Mutational analysis of a minibinder against a Photobacterium DUF2884 protein

The target was a DUF2884 domain-containing protein from Photobacterium, and the sequence used may represent one domain of it.

Target sequence: MNMIFARNTALKLTMLIFTFTAMVTPVWASQCNLTWHNEVTLQDGALTLDDGQRLFKVKQNGQLYFGVHKVQLNTDQQQALVKYHQTLTKDLPYQLSHSQLIDDELCQRVVKRQTQETEIQSLIPALKTWQSVTVY

The site examined consisted mostly of target loops (Q53 and R54, H69 to L73, and I124 to T129), together with F56 and F66 on strands and Q77 in a helix. The binder was an 82-residue helical miniprotein.

Starting binder: RRQQQQQQRQQQKQQLKQQLMQQYNQLKQQQQQQGGEEEEEEEDELEEFLWLLEELDPEDEEELRALIAFFISSLKKRILAA

Computed backbone of the complex, before any changes:
């Protein structure tokens, strides 16, 4: 009885291929045209929105302050500011390190920021003209 | 009593808004006498500030008056010093 266990182990190349993904990203180098406007900074966990005439602060929980005075907000207004605070907390370090070279990642980040600023402008009259960036 | 205090605060804010409007109108009259041009942007700033005064929860009336005085002073600098 001839039992041939031909386990061809051809070394499966385990190579898989793990592999590669390497060419995953066809870089569609999209350059965006952008203009910076008013300054946004992060200090002690609060965003400072300074348009040169009025100074607002946005806390992590979405609470808005004018100077030291709390502004009363409804839920939709406050949620819009929570999203804005979350976005800017992540994006300000990236923006500072990439201020002279506009790459695709910066463009994606500023498009999101502009969208959130448009929502804020429509919801919060005191911020109707608040704008830190325009992307064309 | 609580209800009465709320009504008093609302009346106070309305009086402050009327005083703000009066000062703004006087400033625009001075601007017109100097031959300055009226700009739509300043009316938008007034509307935004009026909304802000209504939504603020300051500790006392003196803070509201200080905010109004600051707003009017800032407008004077831009309108009459031009």
């Amino acid at each position: 009885m001839n039992m041939i266990f031909a386990r061809n182990t051809a070394l499966k190349l385990t190579m898989l291929i793990f592999t590669f993904t390497a060419m995953v990203t066809p870089v569609w180098a999209s350059q965006c045209n952008l203009t910076w406007h008013n300054e946004v900074t992060l200090q002690d966990g609060a965003l400072t929105l300074d348009d040169g005439q009025r100074l607002f602060k946005v806390k992590q929980n979405g609470q808005l302050y004018f100077g030291v005075h709390k502004v009363q907000l409804n839920t939709d207004q406050q949620q819009a500011l929570v999203k804005y605070h979350q976005t800017l907390t992540k994006d300000l370090p990236y923006q500072l390190s990439h201020s002279q070279l506009i790459d695709d990642e910066l463009c994606q980040r500023v498009v999101k920021r502009q969208t959130q600023e448009t929502e804020i402008q429509s919801l919060i009259p005191a911020l109707k003209t608040w704008q830190s960036v325009t992307v064309y | 009593r609580r209800q009465q205090q709320q009504q008093q605060r609302q009346q106070q804010k309305q009086q402050l808004k009327q005083q703000l409007m009066q000062q703004y109108n006087q400033l625009k009259q001075q601007q017109q006498q100097q031959g300055g041009e009226e700009e739509e942007e300043e009316e938008d700033e007034l509307e935004e500030f009026l909304w802000l005064l209504e939504e603020l929860d300051p500790e006392d009336e003196e803070e509201l008056r200080a905010l109004i005085a600051f707003f009017i002073s800032s407008l004077k600098k831009r309108i009459l010093a031009a």

None of these binders was made or assayed, and all structures and binding effects are predictions. Each design introduced mutations into the template, the best binder up to that point. Residues belong to the binder unless assigned to the target.

1. E48M replaced a glutamate in helix 2 of the starting binder, which could not be placed reliably on the target. Owing to this mutation, the predicted complex strengthened, and the variant became the template. M48 lay against target R54 and A126. A flexible, nonpolar side chain probably suited the alanine and the arginine's aliphatic stem better than a carboxylate did.

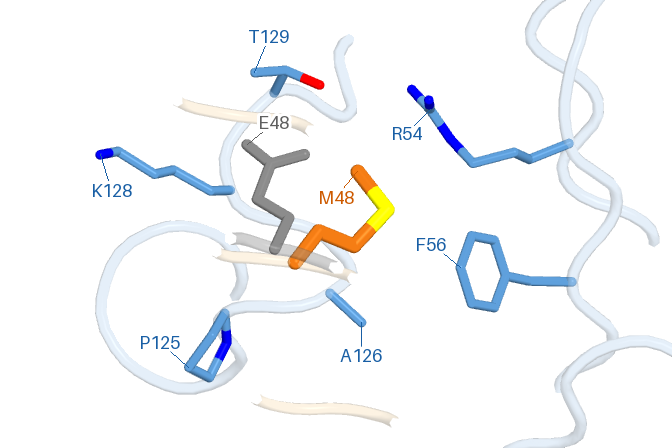
E48M near target R54, A126 and K128, with the old side chain gray, the new one orange and target residues blue. Throughout, dashed lines are the polar contacts of just the one model drawn; the text counts only contacts that most of the models share.

2. D57E lengthened an acidic loop residue that had only grazed target K70 and Q72. The binder with D57E was a predicted hit comparable to the template, which was retained. E57 rested against target Q72, but F49 lost contact with target R54, and the two changes may have offset each other.

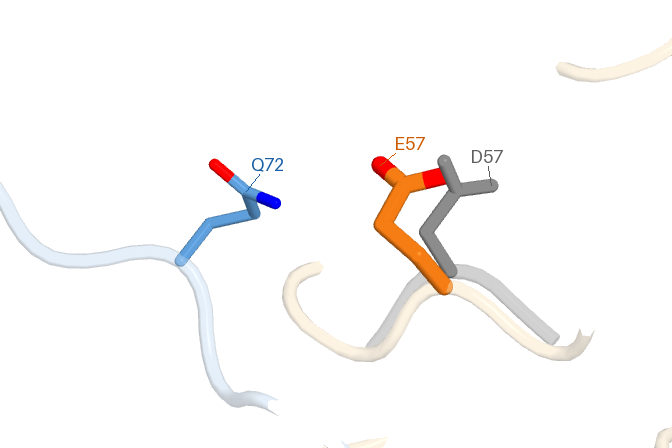
D57E beside target Q72.

3. L52H+D57N altered a helix 2 leucine that lay against target F66 and A126, along with the lightly engaged loop aspartate. Of the two, template and variant, the template was by far the better predicted binder. The variant had no dependable placement. A polar histidine between nonpolar target residues was a plausible cause, although D57N was not tested separately.

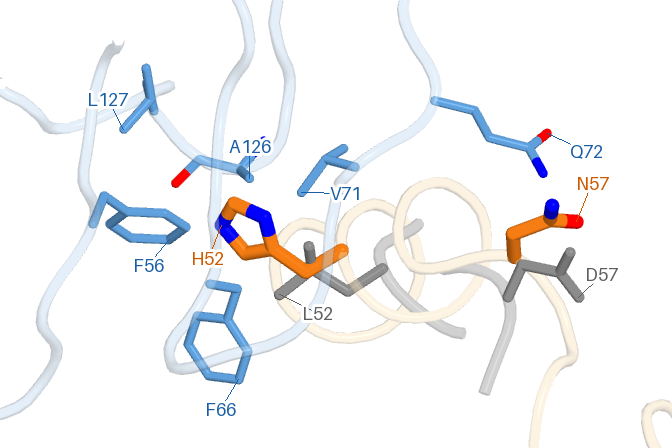
L52H+D57N, superposed on the template's pose, near target F56, F66, Q72 and A126.

4. L67F+F71M exchanged two helix 3 residues that both touched target F66. Owing to the pair, the modelled complex weakened sharply, and its arrangement became uncertain. Both replacements were hydrophobic, suggesting that shape mattered here as well as nonpolar character.

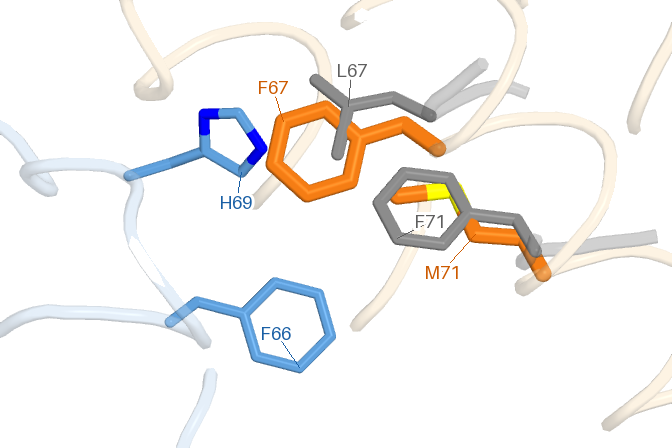
L67F+F71M with target F66 and H69.

5. F70E put an acid in place of another helix 3 neighbour of target F66. This binder was predicted to be a hit on a par with the template and was not adopted. E70 made no lasting contact, and F49 and F71 lost theirs with target R54 and F66, respectively. Meanwhile, M48 reached target K128, and R78 settled against target Q53, away from the like charge of target R54. These adjustments may have compensated for the missing ring.

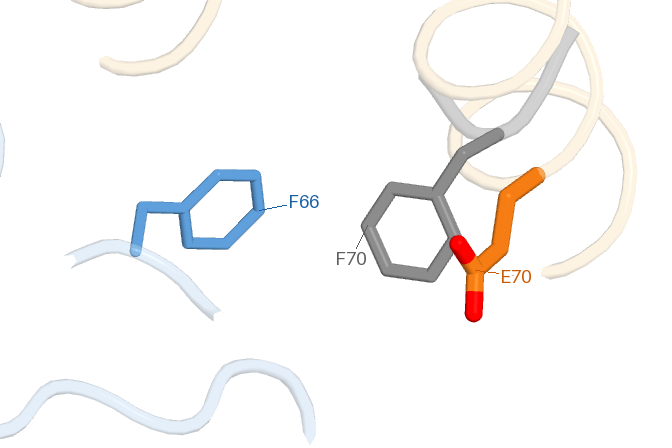
F70E near target F66.

6. D44G+F49M changed two helix 2 residues. D44 had touched target T129 and formed a salt bridge with target K128, while F49 had leaned on target R54. Between template and variant, the prediction favored the template. Neither new residue engaged the target consistently. The missing salt bridge and glycine's poor helix propensity were possible causes, but could not be separated from the loss of the ring.

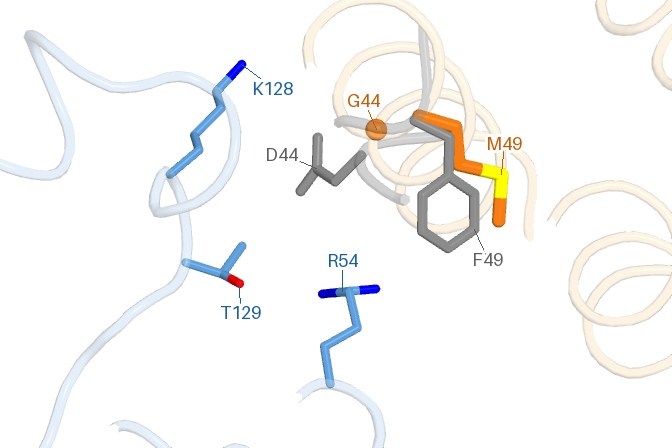
D44G+F49M with target R54, K128 and T129.

7. F71L substituted a smaller aliphatic side chain for a helix 3 ring in contact with target F66. Through this mutation alone, the predicted complex weakened greatly and lost any well-defined orientation. Since design 5 had tolerated losing that contact with F71 still present, the ring may also have supported the binder's own helical packing.

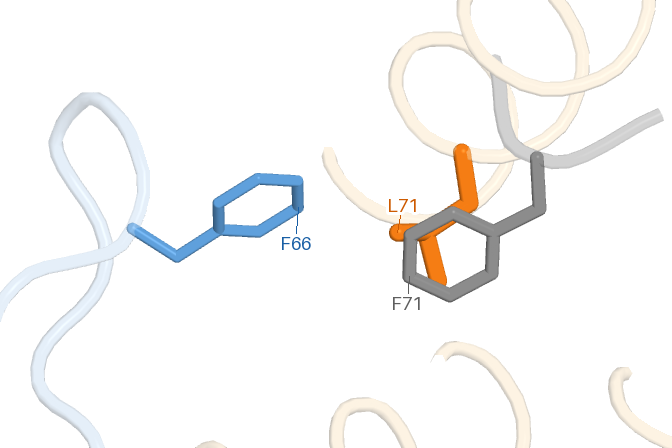
F71L beside target F66.

8. W51S+R78K replaced a helix 2 tryptophan that covered target V71, I124, P125 and A126, and a helix 3 arginine that hydrogen-bonded to target Q53 near target R54. The resulting binder was a far weaker predicted hit than the template, with no trustworthy pose. Serine presumably could not cover the broad nonpolar patch, though this design did not isolate its effect.

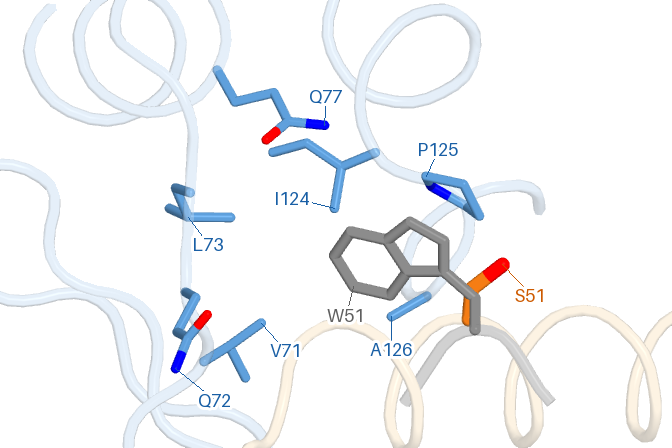
W51S, superposed on the template's pose, facing target V71, I124, P125 and A126.

9. W51K+L52F changed the same tryptophan and the adjacent leucine, which contacted target F66 and A126. Of template and variant, the former was expected to bind much better. The variant could not be positioned with confidence. Lysine may have brought charge onto a hydrophobic surface, phenylalanine may have crowded the leucine's space, or both.

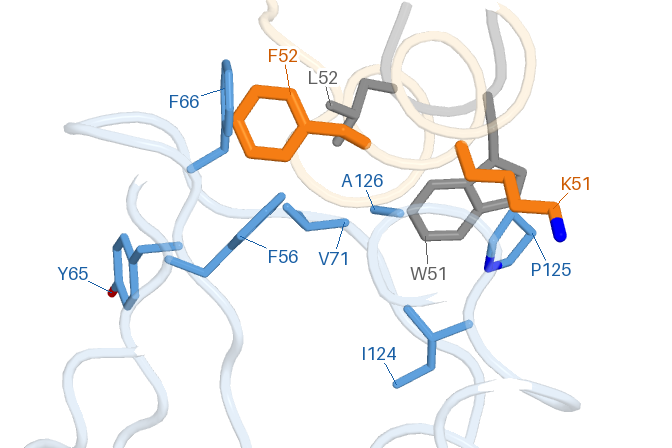
W51K+L52F, superposed on the template's pose, near target F56, F66, V71 and I124 to A126.

10. R65E reversed the charge of a helix 3 residue with no persistent target contact. With this mutation, the computed complex held much as before, and the template was kept. E65 likewise stayed clear of the target, which probably explained the indifference to charge.

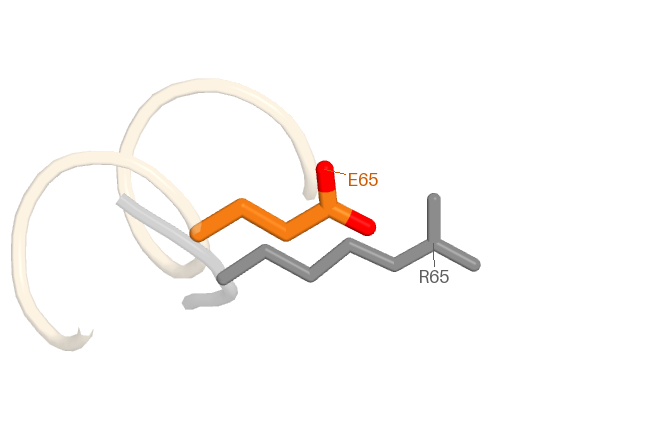
R65E, with no target residue close enough to be drawn.

11. E55Y+F70I altered the end of helix 2, where the E55 backbone hydrogen-bonded to that of target Q72, and the ring at position 70 beside target F66. This binder was a weaker predicted hit than the template, and its placement was unresolved. Because position 70 had accepted glutamate, suspicion fell on the bulky tyrosine, but a β-branched isoleucine could also have disturbed helix 3.

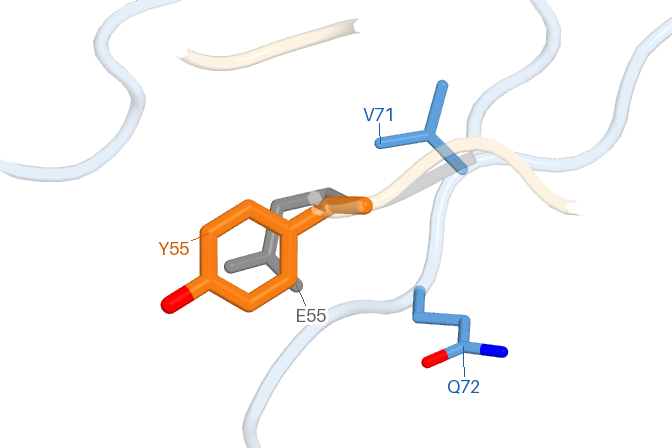
E55Y near target V71 and Q72.

12. Q34M+D57E+P58L combined mutations at a helix 1 glutamine and a loop proline, neither regularly touching the target, with one at the aspartate that skimmed target K70 and Q72. Of the two binders, the variant was predicted to be the better, and it became the template. M34 remained off the interface. E57 lay against both target residues and formed a backbone hydrogen bond with target K70, while L58 met target H69. As D57E alone had been neutral, removing the proline may have let the loop fit more closely, although no single mutation could be credited.

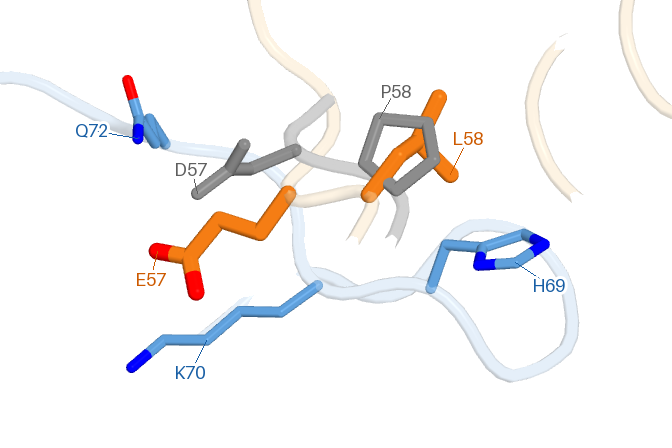
D57E+P58L alongside target H69, K70 and Q72.

13. K13R+F49H changed a helix 1 lysine away from the interface and a phenylalanine that by then only brushed target R54. Owing to these mutations, the modelled complex strengthened, and both were carried forward. R13 stayed out of contact and H49 remained marginal, but M48 and F70 now lay against target R54, with M48 leaving target T129. Repacking around the arginine may have helped, though the mutated residues' own contacts did not explain the gain.

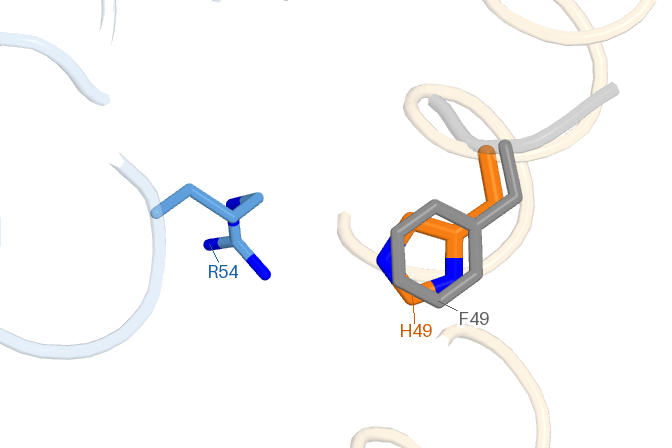
F49H beside target R54.

14. E45K+E55A removed two helix 2 glutamates, the first salt-bridged to target R54 and the second bonded through its backbone to target Q72. The binder carrying both was a much weaker predicted hit than the template and adopted no reliable pose. Alanine could in principle keep a backbone bond, so repulsion between K45 and target R54 was the likelier, though unisolated, cause.

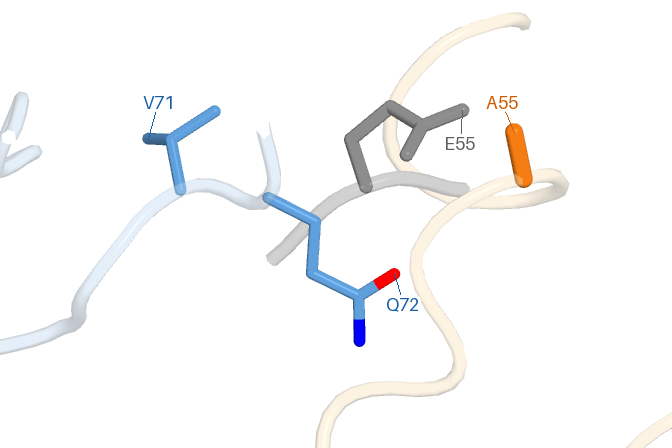
E55A, superposed on the template's pose, near target V71 and Q72.

15. L56N+F70M replaced a loop leucine nestled among target F66, H69 and V71, and the ring then touching target R54 and F66. Compared with this variant, the template was the far better predicted binder. No convincing arrangement emerged for the variant. Asparagine was probably too polar for the leucine's surroundings, although F70M may have contributed.

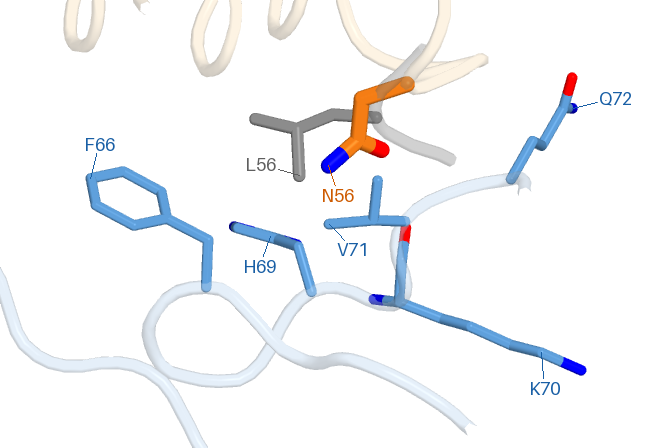
L56N, superposed on the template's pose, among target F66, H69 and V71.

16. L58F enlarged the loop residue resting on target H69. As a result, the predicted complex weakened greatly. F58 made only glancing contact with the histidine, and F70 lost touch with target R54. The rigid ring apparently fitted less well than leucine and may have shifted the binder.

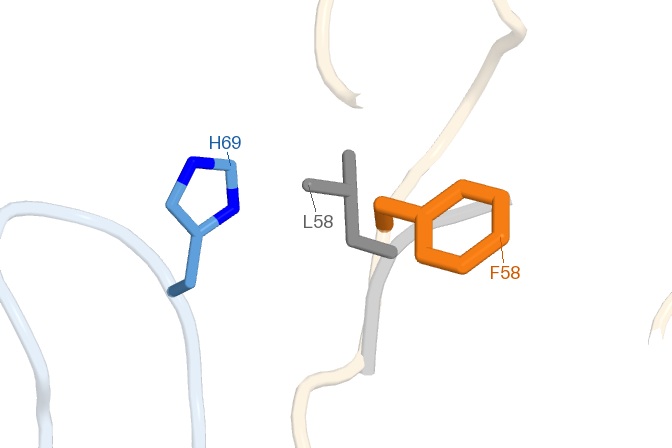
L58F beside target H69.

17. E55N+S74L changed the residue backbone-bonded to target Q72 and a helix 3 serine at the fringe of target Q53 and R54. This binder was a stronger predicted hit than the template and replaced it. N55 preserved the backbone bond, and L74 lay against target Q53 and R54. Target R54 also gained closer contact with E45 and a hydrogen bond from H49, while parting from F70. Fuller enclosure of the arginine plausibly helped, but the two mutations were not separated.

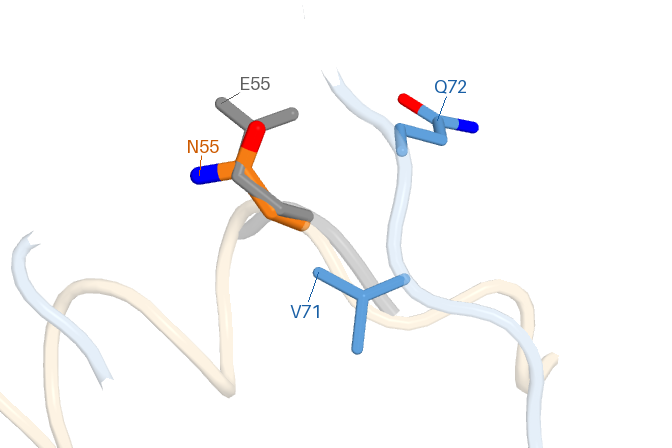
E55N near target V71 and Q72.

18. R78K exchanged one cation for another close to the positive charge of target R54. Neither template nor variant was clearly the better predicted binder, so the template stood. K78 made no sustained contact, and E45 no longer lay as snugly against target R54. This tolerance, albeit in a later template, pointed to W51S as the main liability in design 8.

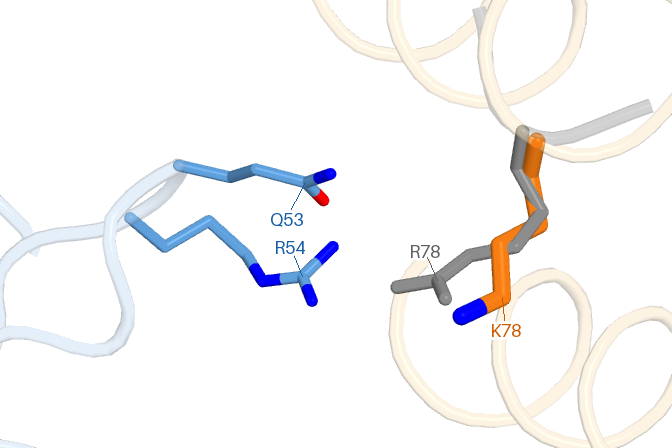
R78K with target Q53 and R54.

19. N25E added a negative charge to helix 1, at a position without stable target contact. The modelled complex remained about as strong as before, and the mutation was not kept. E25 also stayed off the interface. E45 loosened against target R54, a distant change with no evident explanation.

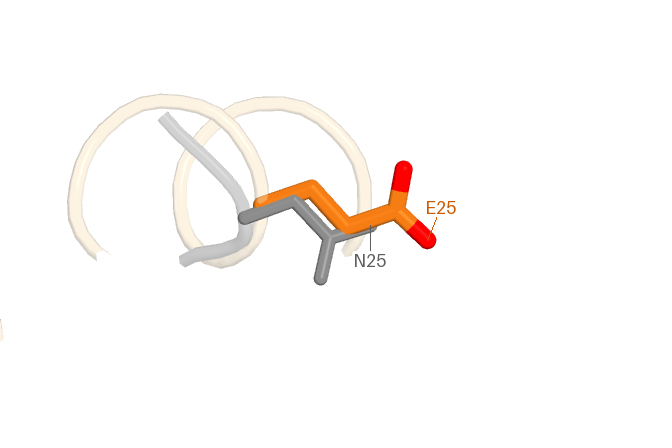
N25E, with no target residue near enough to be shown.

The best binder overall was design 17, which carried K13R+Q34M+E48M+F49H+E55N+D57E+P58L+S74L. It was predicted to bind far better than the starting sequence, through a confidently modelled interface.

Final binder: RRQQQQQQRQQQRQQLKQQLMQQYNQLKQQQQQMGGEEEEEEEDELEMHLWLLENLELEDEEELRALIAFFISLLKKRILAA

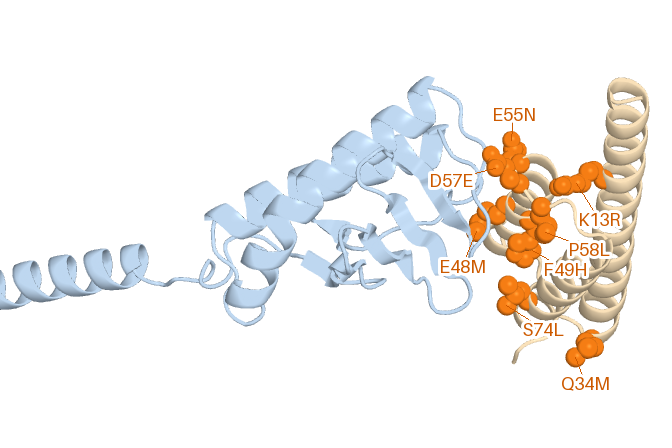
The final complex, with the target pale blue, the binder pale orange and side chains differing from the start as orange spheres.

The predictions favored a closely fitted hydrophobic centre: W51 over target V71 and I124 to A126, M48 between target R54 and A126, and L52, L56, L67 and F71 around target F66. Acidic residues suited the basic rim, with D44 and E47 pairing with target K128 and E45 with target R54, which was further enclosed by the hydrogen-bonding H49 and nonpolar L74. N55 and E57 offered backbone hydrogen bonds to target Q72 and K70, and leucine at 58 suited target H69. Positions 25, 65, 70 and 78 tolerated the single substitutions tried. The clearest changes to avoid were leucine at 71 and phenylalanine at 58. On the less direct evidence of paired mutations, the predictions also disfavored polar residues at 51, 52 and 56, glycine at 44, a positive charge at 45 and a bulky ring at 55.